# A nanobody against an archaeal DUF371 protein

The target was a DUF371 domain-containing protein from Archaea. Its binding site consisted mostly of loops, with a few helix and strand residues.

Target sequence: MEFVIHAKGHENVRALHKTTLEITKETYLTPRGDCIIGVSADKSMQDFPEEFKEKIRKSKRIIVEIEVEGIKDVVIGRGDERLILSHPTDIVIRKSDFICPRTLMIKANKGAKDINREIVEKLKNGANLTFRIIVE

Starting nanobody: QVQLQESGGGLVQPGGSLRLSCAASGSTFGLRSMGWYRQVPGKERELVATISFRGKTYFADSARGRFTISRGNAKNTVYLQMNNLKPEDTAVYYCWSVPWGDSNDDTWGQGTQVTVSS

All structures and binding effects here were computed rather than measured, and may be mistaken. Numbering is sequential along each chain, not by an antibody scheme.

Initially, the binder's CDR3 reached target Thr20, Tyr28, Arg94 and Arg102, while CDR2 met target Glu26, Tyr28 and Pro88. Framework residues rested against target Ile84 and Pro101. Each mutant was compared with the parent sequence, the best design up to that point.

## The CDR3 and CDR2 aromatics

After p.Trp96Ile/p.Trp100Lys, the binder showed a predicted loss in affinity. In CDR3, Trp96 had lain against target His87, Pro101 and Arg102, and Trp100 against target Tyr28, Thr30 and Ile36. The mutant could not be placed reliably; losing either ring might have been responsible.

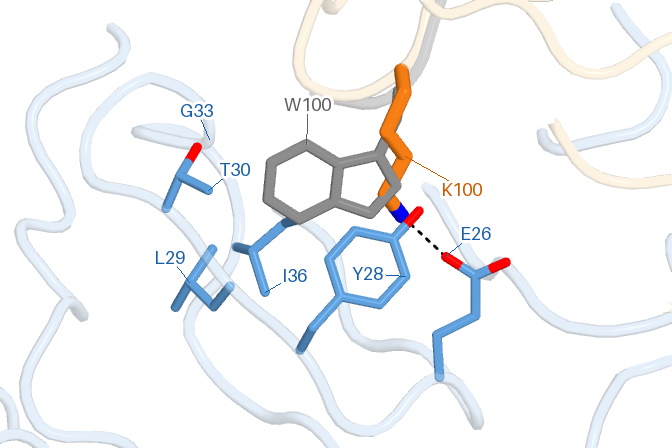
Here p.Trp100Lys is shown near target Tyr28, Thr30 and Ile36, with the old side chain gray, the new orange and target residues blue. Only one of the repeated predictions is pictured each time, with dashes for its possible hydrogen bonds; the text goes by what most predictions agree on, which may be fewer bonds.

The p.Tyr58Asn/p.Asp106Ile mutant was predicted to bind worse. CDR2 Tyr58 had touched target Pro88 and Thr89, and CDR3 Asp106 had formed a salt bridge with target Arg102. A ring and a charge disappeared together, and no dependable pose emerged to show the new contacts.

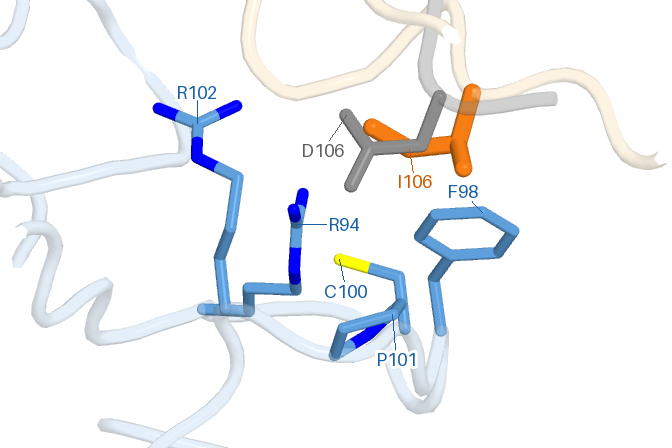
Mutation p.Asp106Ile with target Arg94, Phe98 and Arg102.

The pair p.Phe53Tyr/p.Trp100Tyr left the modelled hold on the target tighter. CDR2 residue 53 still leaned on target Tyr28. Binder Tyr100 kept the packing against target Thr30 and Ile36, and exchanged a backbone hydrogen bond with target Arg32 for a bond to the Thr30 backbone. A ring bearing a hydroxyl may suit this loop, although neither mutation was isolated. Both entered the parent sequence.

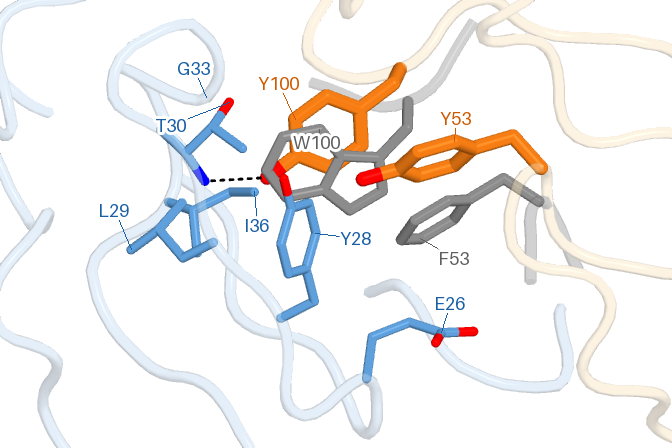
Mutations p.Phe53Tyr/p.Trp100Tyr with target Tyr28, Thr30 and Ile36.

For p.Tyr100Thr, the prediction was far worse binding, with no reliable placement. Threonine retains a hydroxyl, but was probably too short to reach the target's Thr30 backbone or cover Ile36 as the ring had.

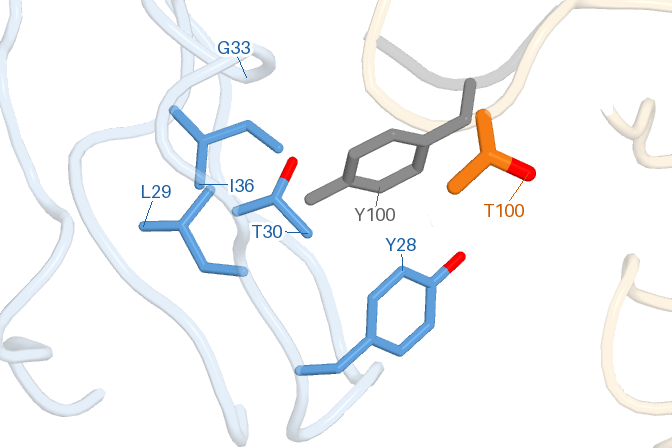
Mutation p.Tyr100Thr with target Tyr28, Thr30 and Ile36.

## Around target Thr20 and Pro88

After p.Asp102Gln/p.Ser103Gln, computed affinity was about level with the parent sequence. In CDR3, Asp102 had only grazed target Arg102, whereas Ser103 had hydrogen-bonded to target Thr20 and, through its backbone, to target Arg94 and Arg102. Neither glutamine made a lasting contact, so the contacts did not explain the tolerance. Neither was kept.

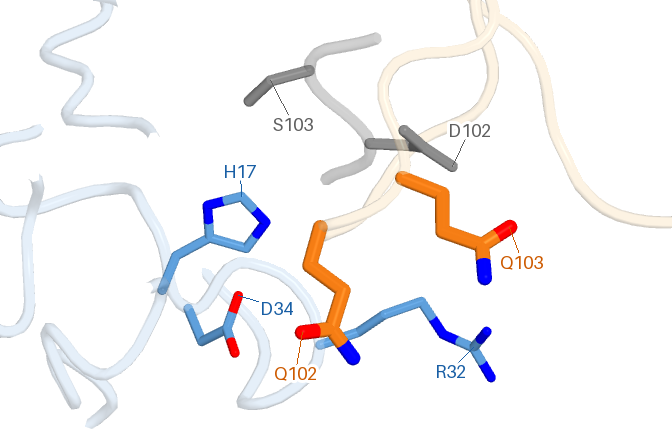
Mutations p.Asp102Gln/p.Ser103Gln with target His17, Arg32 and Asp34, the old binder overlaid on the new pose.

The p.Tyr58Asp mutant was expected to bind worse. In the parent sequence, Tyr58 hydrogen-bonded to target Glu26 and lay against Glu26, Pro88 and Thr89. Aspartate retained only Pro88, and binder Ser103 lost its bond to target Thr20. A short, negative side chain seemed a poor partner for this partly acidic patch.

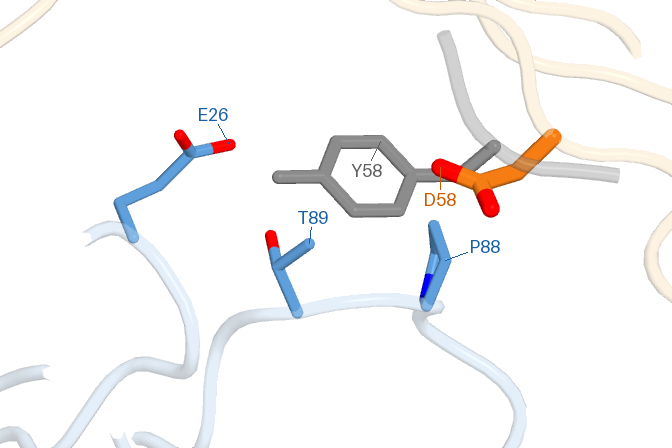
Mutation p.Tyr58Asp with target Glu26, Pro88 and Thr89.

The mutation p.Ser103Pro left the predicted grip much tighter and was carried forward. Proline gave up the hydrogen bond to target Thr20 but nestled against His17, Thr20 and Cys35, preserving the backbone bonds to target Arg94 and Arg102. Its ring plausibly filled this spot better and stiffened CDR3. Meanwhile, binder Asp102 gained a salt bridge to target Arg32, and binder Asp106 lost its bridge to target Arg102.

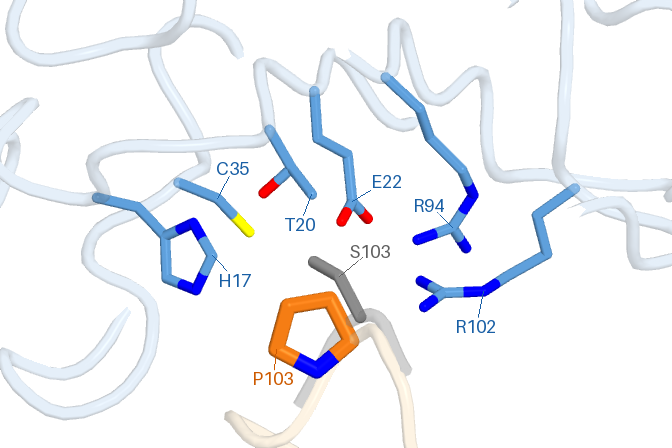
Mutation p.Ser103Pro with target His17, Thr20 and Cys35.

For p.Tyr100Trp/p.Pro103Ala, the computed verdict was far worse. Binder Tyr100 had contacted target Tyr28, Thr30, Arg32 and Gly33, while tryptophan reached only Tyr28. Alanine kept proline's backbone bonds but none of its packing, and framework Tyr37 and Trp108 left target Ile84. The reduced packing probably mattered, though each mutation's share was unknown.

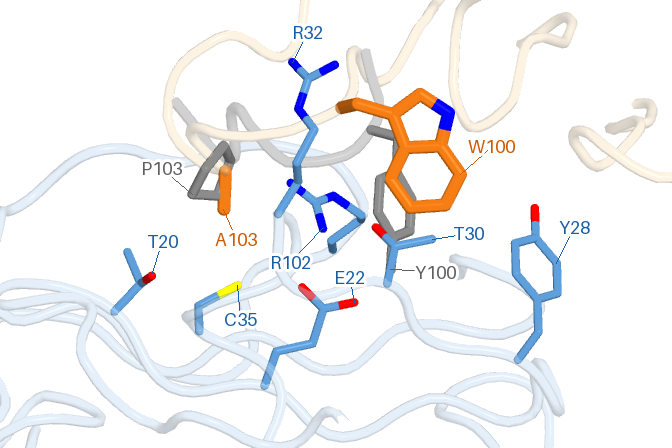
Mutations p.Tyr100Trp/p.Pro103Ala with target Thr20, Tyr28, Thr30 and Cys35.

## Around target Glu26, Arg32 and Arg94

After p.Ser33Arg/p.Tyr53Trp, predicted affinity fell sharply. CDR1 Ser33 had merely brushed target His87; arginine formed salt bridges with target Glu26 and Asp90 but approached the positive target Arg102. Binder Trp53 added a hydrogen bond to target Tyr28, while binder Asp102 lost its bridge to target Arg32. Repulsion or crowding may have outweighed the new bonds.

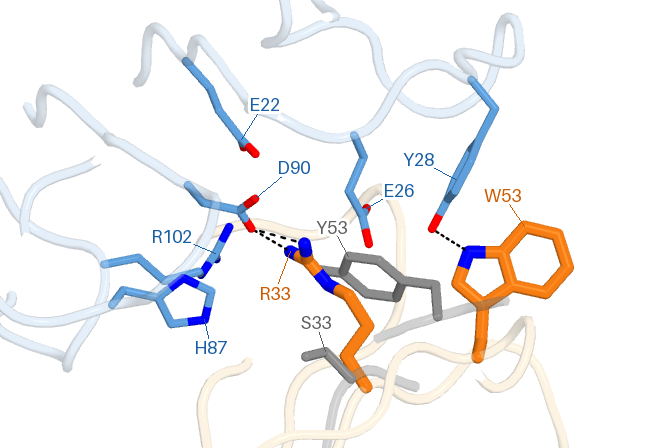
Mutations p.Ser33Arg/p.Tyr53Trp with target Glu26, Tyr28, Asp90 and Arg102.

The p.Tyr100Asp/p.Asn104Asp mutant was modelled as binding far worse. CDR3 Asn104 had hydrogen-bonded to target Arg94; aspartate made a salt bridge there and a hydrogen bond to target Thr19. Binder Asp106 also gained salt bridges. However, binder Asp100 scarcely reached target Thr30 and Arg32, suggesting that charge pairs could not replace the tyrosine's fit.

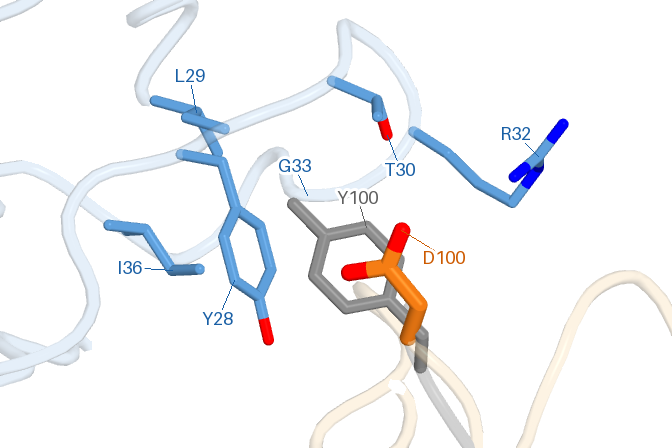
Mutation p.Tyr100Asp with target Tyr28, Thr30 and Arg32.

The pair p.Ser52Tyr/p.Tyr58Phe left the computed hold much looser. CDR2 Ser52 had lightly touched target Glu26, to which binder Tyr58 hydrogen-bonded. Added bulk at 52 or the missing hydroxyl at 58 could have been responsible, but there was no trustworthy pose to inspect.

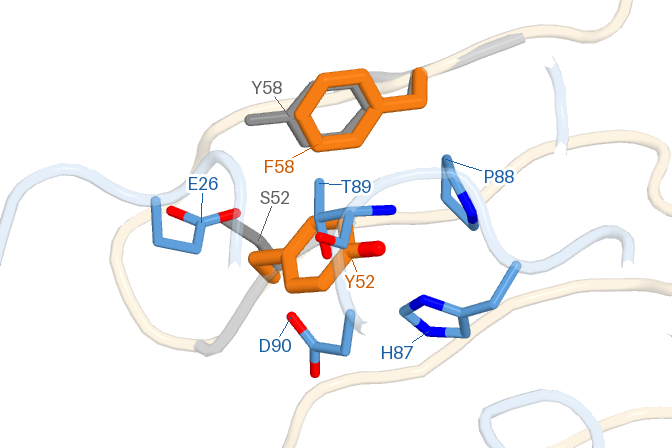
Mutations p.Ser52Tyr/p.Tyr58Phe with target Glu26, Pro88 and Thr89, the mutant overlaid on the earlier pose.

For p.Val98Met/p.Asp102Glu, the prediction was little difference, and the parent sequence stayed. CDR3 Met98 lay against target Arg102 as valine had. Glutamate lost the salt bridge to target Arg32, while binder Phe59 gained a backbone bond to target Gln46. That bridge may therefore have been dispensable.

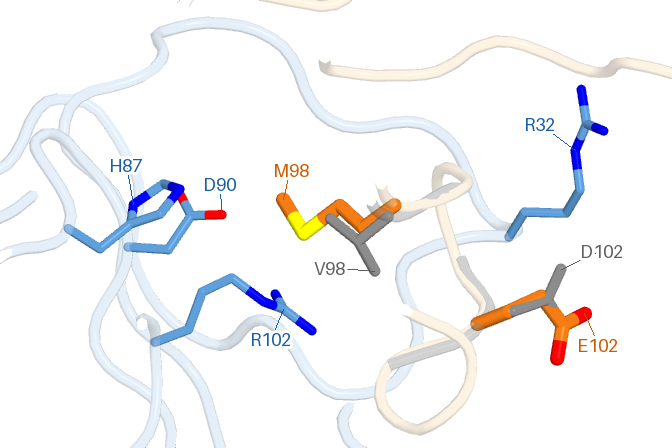
Mutations p.Val98Met/p.Asp102Glu with target Arg32, His87 and Arg102.

After p.Tyr53Phe/p.Asp102Arg, the binder showed a predicted gain in affinity, and both mutations were kept. The restored binder Phe53 still touched target Tyr28. The new arginine lost aspartate's bridge to target Arg32 and found no stable partner, but binder Asp106 gained bridges to target Arg94 and Arg102. The benefit may have been indirect and could not be assigned to either mutation.

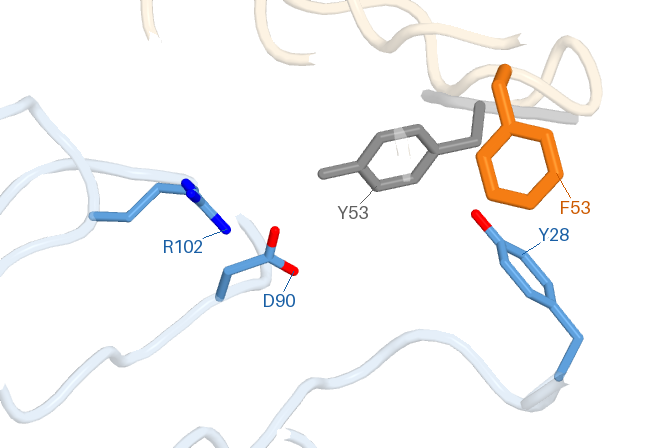
Mutation p.Tyr53Phe with target Tyr28, Asp90 and Arg102.

The p.Gly30Val/p.Ser52Asn mutant was predicted to bind better and became the parent sequence. CDR1 residue 30 made no persistent contact before or after. Binder Asn52 hydrogen-bonded to target Glu26, which serine had only skimmed. The longer amide offered a plausible explanation, although valine might have influenced loop shape.

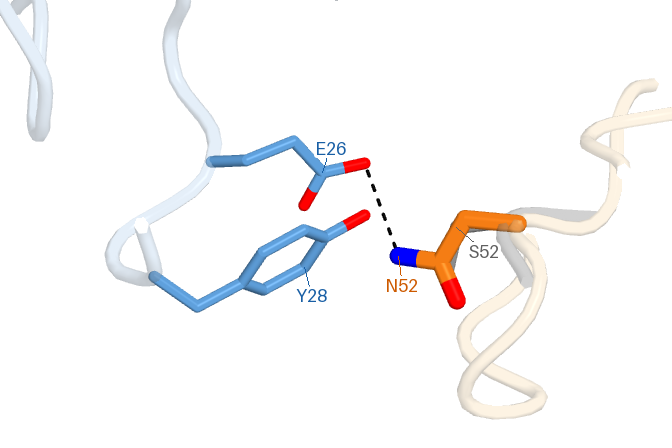
Mutation p.Ser52Asn with target Glu26 and Tyr28.

The pair p.Phe53Met/p.Asp106Tyr left the expected hold looser. Methionine still met target Tyr28, and tyrosine still rested on target Phe98 and Cys100. Aspartate's salt bridges to target Arg94 and Arg102 vanished, a likely cost, though losing the binder's ring at 53 may also have contributed.

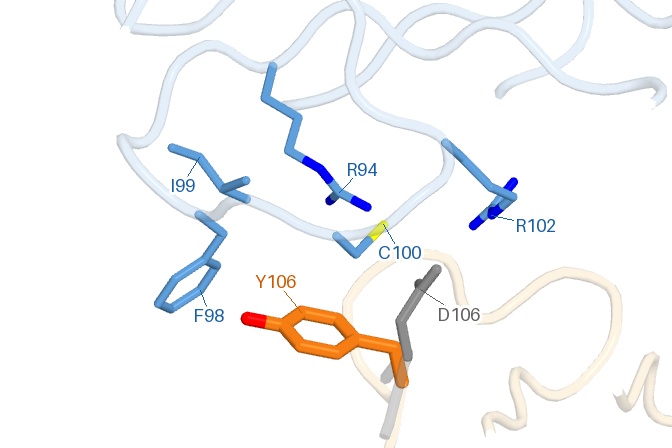
Mutation p.Asp106Tyr with target Arg94, Phe98 and Arg102.

## The whole interface

The best design carried p.Gly30Val/p.Ser52Asn/p.Trp100Tyr/p.Asp102Arg/p.Ser103Pro. It was predicted to bind far better than the starting nanobody, with a confidently modelled interface.

Final sequence: QVQLQESGGGLVQPGGSLRLSCAASGSTFVLRSMGWYRQVPGKERELVATINFRGKTYFADSARGRFTISRGNAKNTVYLQMNNLKPEDTAVYYCWSVPYGRPNDDTWGQGTQVTVSS

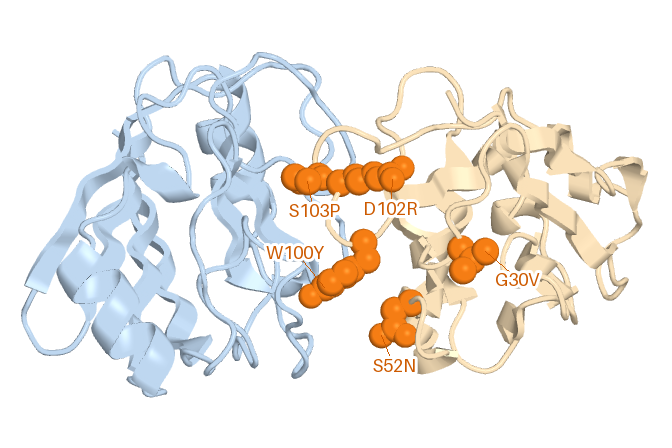
The final complex, with the target pale blue, the binder pale orange and side chains differing from the start as orange spheres.

The predictions most clearly favored three binder residues: Tyr100, packing and hydrogen-bonding at the target's Thr30 loop; Pro103, fitting against target His17, Thr20 and Cys35; and Tyr58, spanning target Glu26 and Pro88. Paired mutations gave weaker support to a small amide at binder position 52, phenylalanine at 53, and an acid at 106 facing target Arg94 and Arg102. Binder Tyr37, Trp96 and Trp108 supplied aromatic packing around target Pro101, though none was tested alone, and binder position 102 tolerated either charge.

The predictions disfavored short polar replacements for either key tyrosine. They also went against paired mutations that put bulky residues at binder positions 33 or 52, or removed the acid at 106. Extra salt bridges did not rescue designs that lost close CDR3 packing.